# A helical minibinder against a SpoVT-AbrB domain protein

The surface this binder covers is a largely hydrophobic patch of strands, together with the N-terminus and a leucine-bearing loop near the end of the chain. It belongs to a SpoVT-AbrB domain-containing protein from Bacillaceae, and the 87-residue minibinder lays its second and third helices across it.

Target sequence: MYIKKLTKSGQISLPAELYKQAGFKDGEYVTIYKEANQLVISSHHTDDYLNKCIFRNGRLSIPMELRKMLNINATTFLMIQSAKENKSLIIKIVVQQENHLLQQNSY

Starting binder: SEEEEREFRKMTQEELVELIDRTSAKKAAHRQRGQRALRKLRAAEKNGTGSKKEKMKLKKEIMMLIMKIRKAMKKLRSIAEFMQRHQ

Here is the predicted structure of the unmutated complex.
């Protein structure tokens, strides 16, 4: 389990211990999607509708759509861990700057 | 603070993750309660119902919950900063 932040360009560095365990390979695509209030990253591709990101040099770019949906930016602390099945990584939001603390995108 | 860091140093990584989870759950509960109070206040204002005293009570509850949410966020940030420095 590791604490990370995004760069201003929306990239995140994945810890080598975690991406090696999950089987992510340099230069290959991984799937990234929202599940509840978390992001899931998987090397197994099962759905053409899901965002794909190139995984290279231990890094990937989180799509802007997902960053907007989850209100993630360079100030957000993220926690990266392996999923139970060890085939995917989970990114949890630990804390982020919130404007209008009681407002949500869905009423 | 130095006191918070001293306490965090006594904790395992698993205990720190559990503390994040508990603090996040408290924050979510405060937000949910605050959203309900805000909906009640806006409904009363729109319909012209509810006493001035009842509306003021809702406003005070909302302010208190905003303060509790901010406190939880500050704690989460402190834990995350500590863990990032020591990973």
């Amino acid at each position: 389990m590791y604490i990370k932040k995004l760069t201003k360009s929306g990239q995140i560095s994945l810890p080598a211990e975690l991406y090696k365990q999950a089987g992510f390979k340099d230069g290959e695509y991984v799937t990234i999607y929202k599940e509840a209030n978390q992001l899931v990253i998987s090397s197994h591709h099962t759905d053409d509708y899901l965002n794909k990101c190139i995984f290279r040099n231990g890094r990937l770019s989180i799509p802007m759509e997902l960053r907007k949906m989850l209100n993630i930016n360079a100030t957000t602390f993220l926690m990266i861990q392996s999923a139970k099945e060890n085939k995917s990584l989970i990114i949890k939001i630990v804390v982020q700057q919130e404007n209008h603390l009681l407002q949500q995108n869905s009423y | 603070s130095e006191e918070e860091e001293r306490e965090f140093r006594k904790m395992t990584q698993e205990e720190l993750v559990e503390l994040i989870d508990r603090t996040s759950a408290k924050k979510a509960a405060h937000r949910q309660r605050g959203q309900r109070a805000l909906r009640k206040l806006r409904a009363a204002e729109k319909n012209g119902t509810g006493s001035k005293k009842e509306k003021m009570k809702l406003k005070k509850e909302i302010m208190m919950l905003i303060m509790k949410i901010r406190k939880a966020m500050k704690k989460l940030r402190s834990i995350a900063e500590f863990m990032q420095r020591h990973q």

Every structure and binding effect described here is a computational prediction rather than a measurement. Each step alters the template, meaning the best design so far, and is compared with it. Changes always refer to binder residues.

## The target's N-terminus and C-terminal loop

Consider Q13T with K59R. Predicted affinity is about level with that of the template, which stays. The binder's Gln13 rests on target Met1, which the shorter threonine only grazes, and position 59 makes no lasting contact either way. Binder Gln35 also loses its hydrogen bond to the backbone of target Leu102, at little apparent cost.

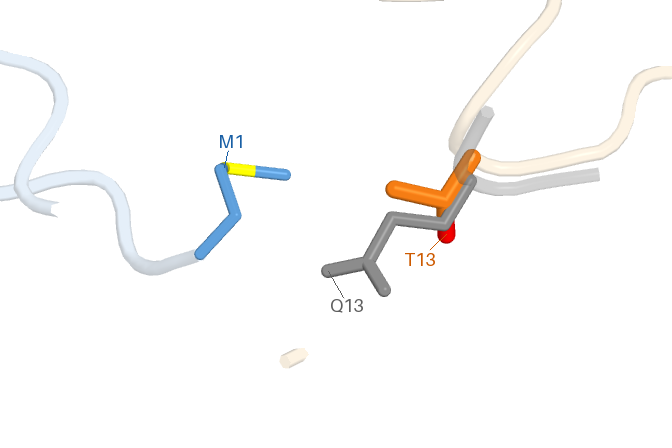
Q13T beside target Met1, with the old side chain gray, the new one orange and the target blue. Here and below, any dashes link polar atoms that lie close in one sampled model; only those that persist from model to model count as bonds in the text.

Engagement of the target by the R31E, I66F, M73Q variant is predicted to persist essentially unchanged. Binder position 31 gives up its hydrogen bond to the backbone of target Leu101, while Phe66 still covers target Leu102. Gln73 trades packing on target Val95 and Glu98 for a hydrogen bond to the Gln96 backbone. The salt bridge from binder Lys27 to target Glu98 also goes, so gains may be offsetting losses.

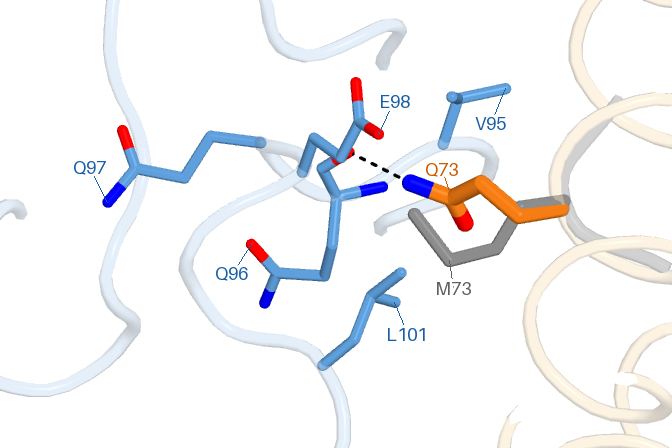
M73Q among target Val95, Gln96, Glu98 and Leu101.

## The strands and the adjoining loop

With R77K and E81Q, the modelled binder grips the target worse. Both new side chains still lie on target Phe77, but the binder shifts, and its Arg31 and Gln35 lose their hydrogen bonds to the target loop's backbone. The cost may therefore arise far from the changes themselves.

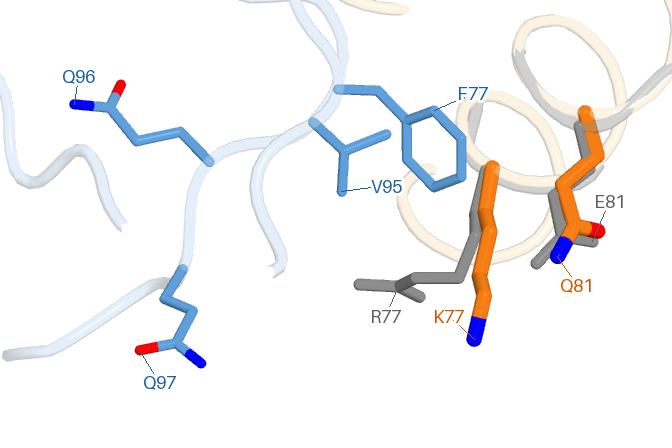
R77K and E81Q near target Phe77 and Val95.

Once I20R and M73F are introduced, binding is expected to decrease sharply. In the template, Ile20 sits on target Val94, and Met73 lies across target Val95, Glu98 and Leu101. The variant cannot be placed reliably. Burying a charge against valine could be responsible, as could replacing flexible methionine with a rigid ring.

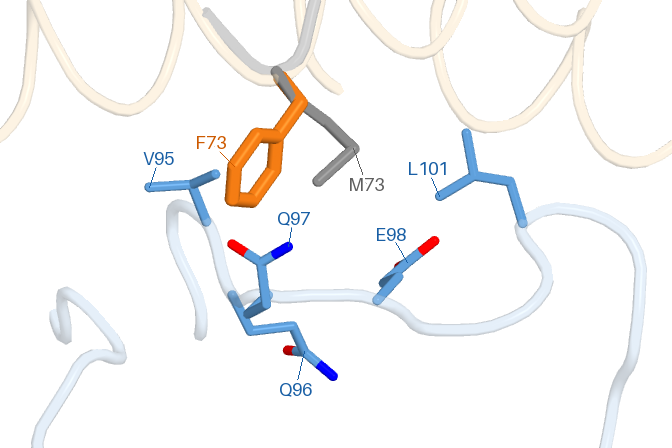
M73F laid onto the template's pose, near target Val95, Glu98 and Leu101.

Carrying K27R and Q35E, the binder forms a weaker predicted interaction than the template does. Arg27 keeps the positive charge but loses the salt bridge to target Glu98. Glu35 lacks the amide that donates a hydrogen bond to the backbone of target Leu102. The pose moves, and binder Arg31, Ile69 and Arg70 lose their hold on target Leu101.

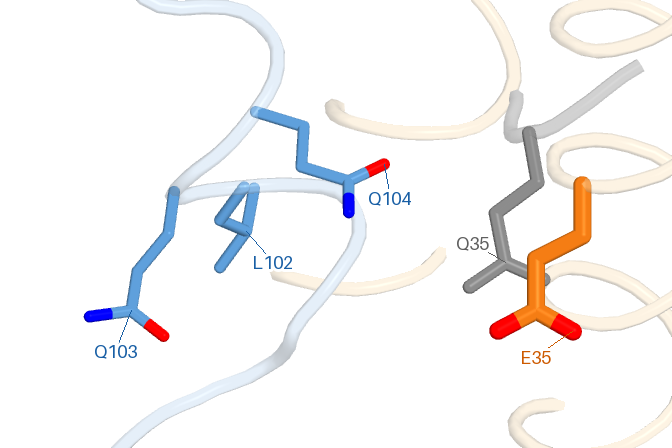
Q35E beside target Leu102, Gln103 and Gln104.

Consider I20W, S24W and R31V together. Computed affinity is greatly lowered, and no dependable pose emerges. Binder Ile20 and Ser24 lie a helical turn apart, both facing target Val94, so paired tryptophans may crowd the strand. Valine also cannot reproduce the side-chain hydrogen bond from binder Arg31 to target Leu101.

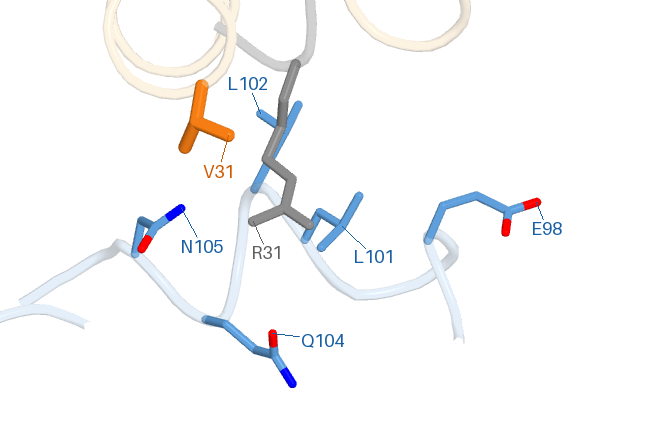
R31V near target Glu98, Leu101 and Leu102.

## Around the target's Glu98 and Leu102

Engagement by the Q35R, K53A, M73I variant is predicted to intensify, and it becomes the template. Binder Arg35 keeps the packing on target Leu102 and Gln104 without glutamine's hydrogen bond, and position 53 makes no stable contact. Ile73 retains target Glu98 but gives up Val95 and Leu101, while binder Arg77 leaves target Phe77. These contacts do not explain the gain.

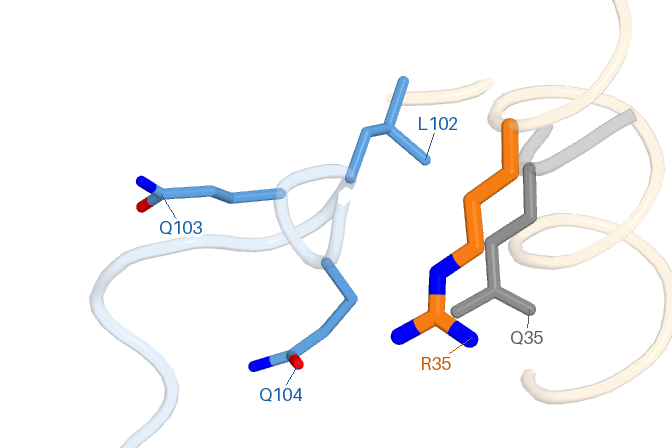
Q35R beside target Leu102, Gln103 and Gln104.

With I20M, R31K and I62M, the predicted grip is far worse. Binder Met20 still meets target Val94, and Met62 now settles against target Leu102. Lys31 preserves the salt bridge that Arg31 makes to target Glu98 in this template, but drops the bond to the Leu101 backbone. That seems little for so large a fall, and losing isoleucine's branched shape at position 20 may contribute.

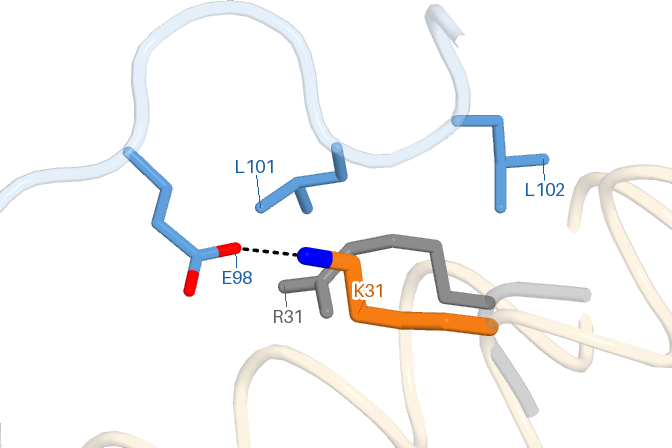
R31K with target Glu98, Leu101 and Leu102.

Once V17R, R31E and R42G are made, expected binding decreases steeply. Binder Arg17 brings a charge to valine's place against hydrophobic target Met1 and Met79, and binder Gln13 comes off Met1. Glu31 bonds to target Asn99 instead of Glu98 and Leu101, and binder Lys27 loses its salt bridge too, perhaps because the new acid repels target Glu98. Position 42 has no steady contact, though glycine could loosen the helix.

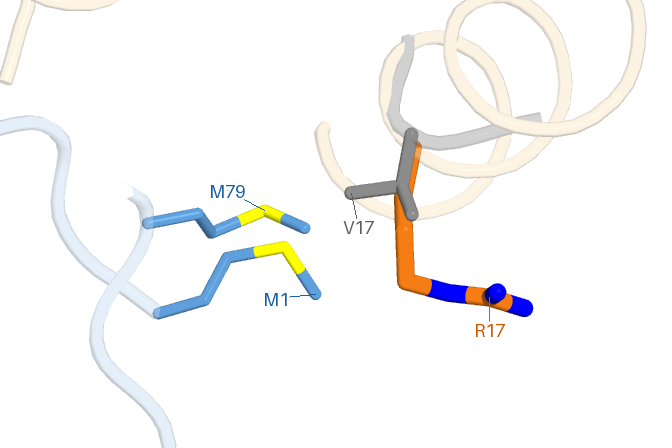
V17R against target Met1 and Met79.

Carrying R35Q, R42Q and I66K, the binder roughly matches the template in predicted strength, so the template stays. Gln35 keeps target Leu102, while Gln42 takes over the contact with target Gln104. Lys66 spans target Leu101 as well as Leu102, presumably with its aliphatic stem. Binder Arg31 loses its backbone bond, but binder Leu38 and Ile62 close on target Leu102, which may compensate.

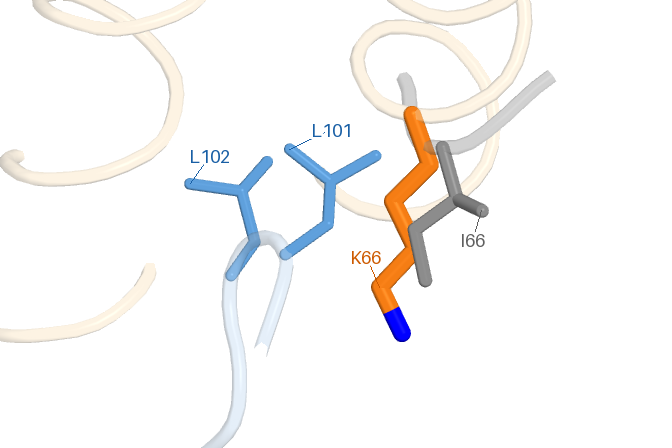
I66K alongside target Leu101 and Leu102.

## Along the helices, from the target's Ile3 to its Leu101

Consider I73M with Q84L. Predicted affinity is raised, and both changes enter the template. The restored Met73 again reaches target Val95 and Leu101 as well as Glu98. Leu84 keeps glutamine's contact with target Ile3 and extends to Lys5. Better hydrophobic packing is plausible at either site, but this step cannot separate them.

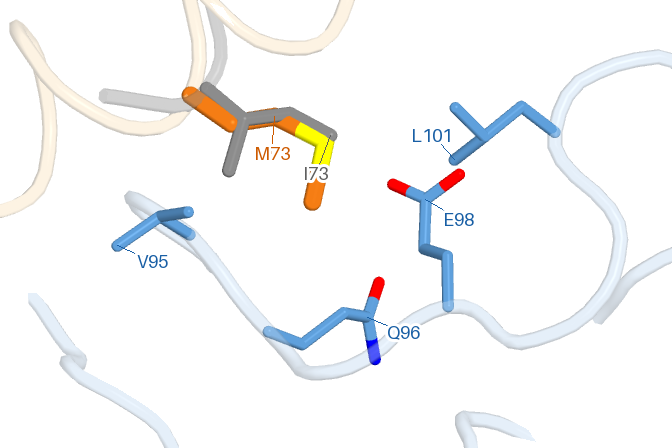
I73M among target Val95, Glu98 and Leu101.

Modelled engagement by the S24Q, M83W variant intensifies, making it the template. Where Ser24 only brushes target Val94, Gln24 is long enough to hydrogen-bond to the backbone of target Ile93 and Val94. Met83 rests on target Ile3, whereas the broad ring of Trp83 also covers target Met1 and Met79, although binder Val17 loses the latter. Either change could supply the gain.

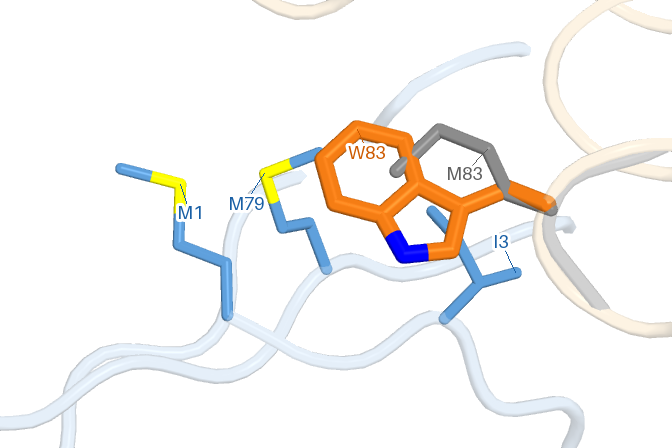
M83W against target Met1, Ile3 and Met79.

With L38V, R70P and M73L, the binder is predicted to grip far worse. The shorter Val38 scarcely reaches target Leu102, which binder Arg35 also releases. Pro70 loses arginine's packing on target Leu101, and Leu73 keeps target Glu98 but not Val95 or Leu101. Proline probably distorts the third helix as well.

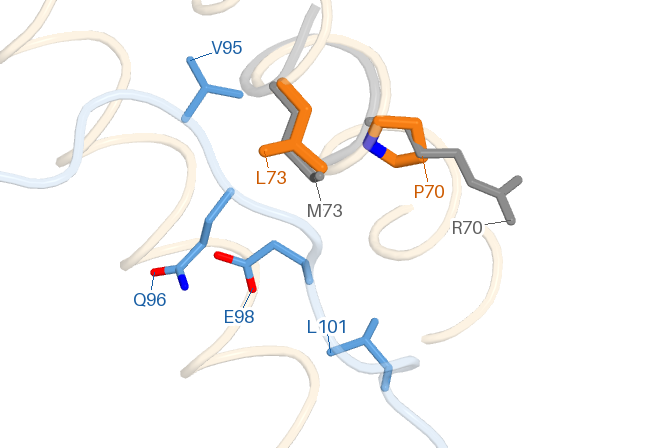
M73L and R70P near target Val95, Glu98 and Leu101.

## The target's Phe77 and the interface rim

Once R31W and A80I are in place, binding is expected to fall far below the template's. Binder Arg31 only skims the target loop in this template, while Ala80 sits against target Phe77. The variant has no trustworthy pose, so crowding by either larger side chain remains an inference.

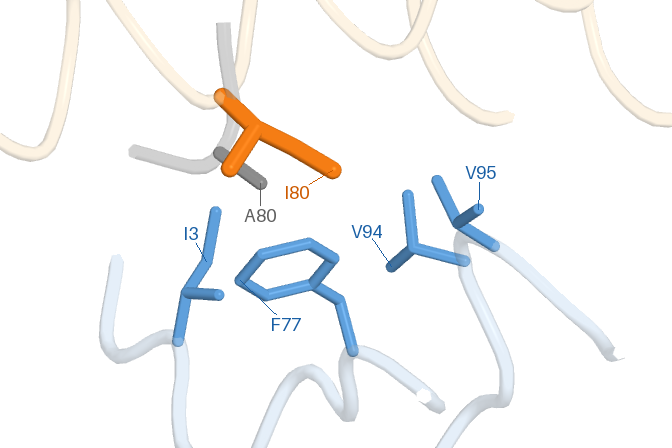
A80I near target Ile3, Phe77, Val94 and Val95.

Carrying K27Y and E81R, the binder forms a much weaker computed interaction. Tyr27 exchanges the salt bridge to target Glu98 for packing and a backbone hydrogen bond at target Gln96, while Arg81 stays on target Phe77. The binder slides, pulling its Ile20, Arg35 and Arg70 off target Val94, Leu102 and Leu101, respectively.

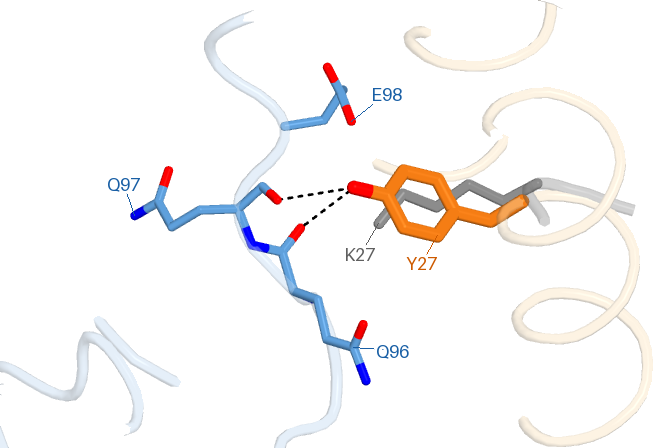
K27Y beside target Gln96, Gln97 and Glu98.

Consider R35Y, L84M and Q87R. Predicted affinity is lowered. Binder Tyr35 still leans on target Leu102, and Met84 reaches beyond target Ile3 to Lys5 and Phe77. Arg87, however, abandons glutamine's packing on target Tyr2 and Ile3 and its hydrogen bond to the Ile3 backbone, the likeliest source of the loss.

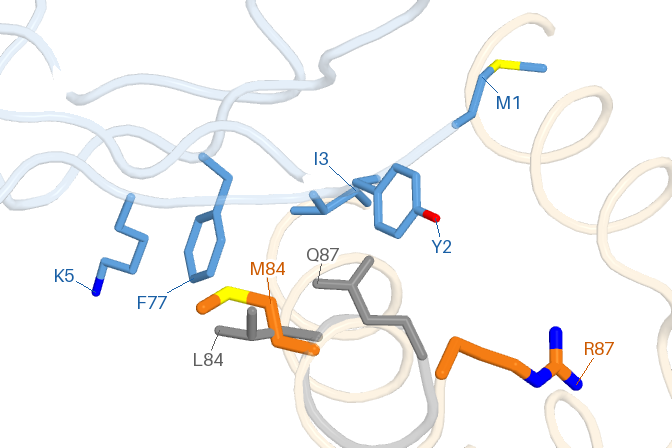
L84M and Q87R near target Tyr2, Ile3, Lys5 and Phe77.

Engagement by the V17E, I20V, E81Y variant is predicted to wane severely. The charged Glu17 withdraws from target Met1, and the smaller Val20 hardly meets target Val94. Tyr81 remains on target Phe77, but binder Gln87 loses target Tyr2. Thinner hydrophobic packing along the second helix is a reasonable explanation.

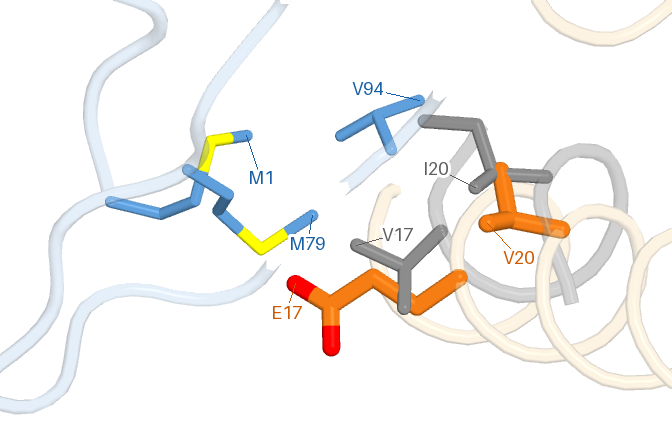
V17E and I20V with target Met1, Met79 and Val94.

## The interface as a whole

The best design is the template produced by S24Q and M83W. It also carries Q35R, K53A and Q84L, and its predicted binding is far better than that of the start.

Final binder: SEEEEREFRKMTQEELVELIDRTQAKKAAHRQRGRRALRKLRAAEKNGTGSKAEKMKLKKEIMMLIMKIRKAMKKLRSIAEFWLRHQ

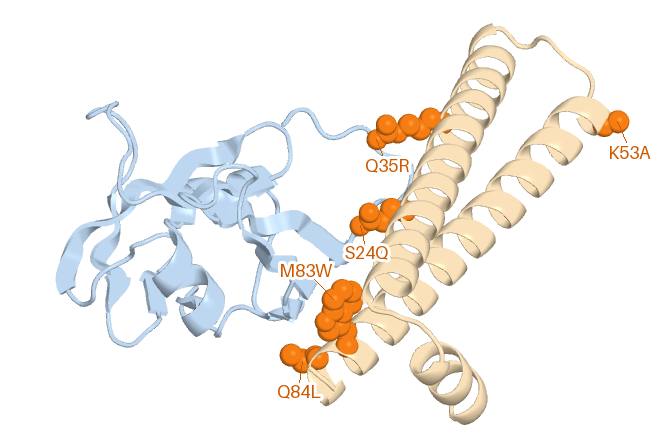
The final complex, with the target pale blue, the binder pale orange and side chains that differ from the start as orange spheres.

The predictions favor close hydrophobic cover of the target's N-terminus and strands: binder Val17 on Met1, Ile20 on Val94, Leu76 on Val95, a small Ala80 on Phe77, and Trp83 and Leu84 around Ile3. Flexible binder Met73 links target Val95 to the loop, where binder Ile69 and Arg70 cover target Leu101, and binder Arg35, Leu38 and Ile66 surround target Leu102. The favored polar contacts are backbone hydrogen bonds from binder Gln24 and Gln87, and the salt bridge from Lys27 to target Glu98, though one variant stays level without it.

Because changes come in groups, no single position's contribution is isolated. Still, every variant replacing binder Ile20 fares far worse, whereas positions 13 and 66 appear tolerant. The predictions argue for keeping that isoleucine and for avoiding charge at binder position 17, extra bulk at 80, and proline or glycine within the contacting helices.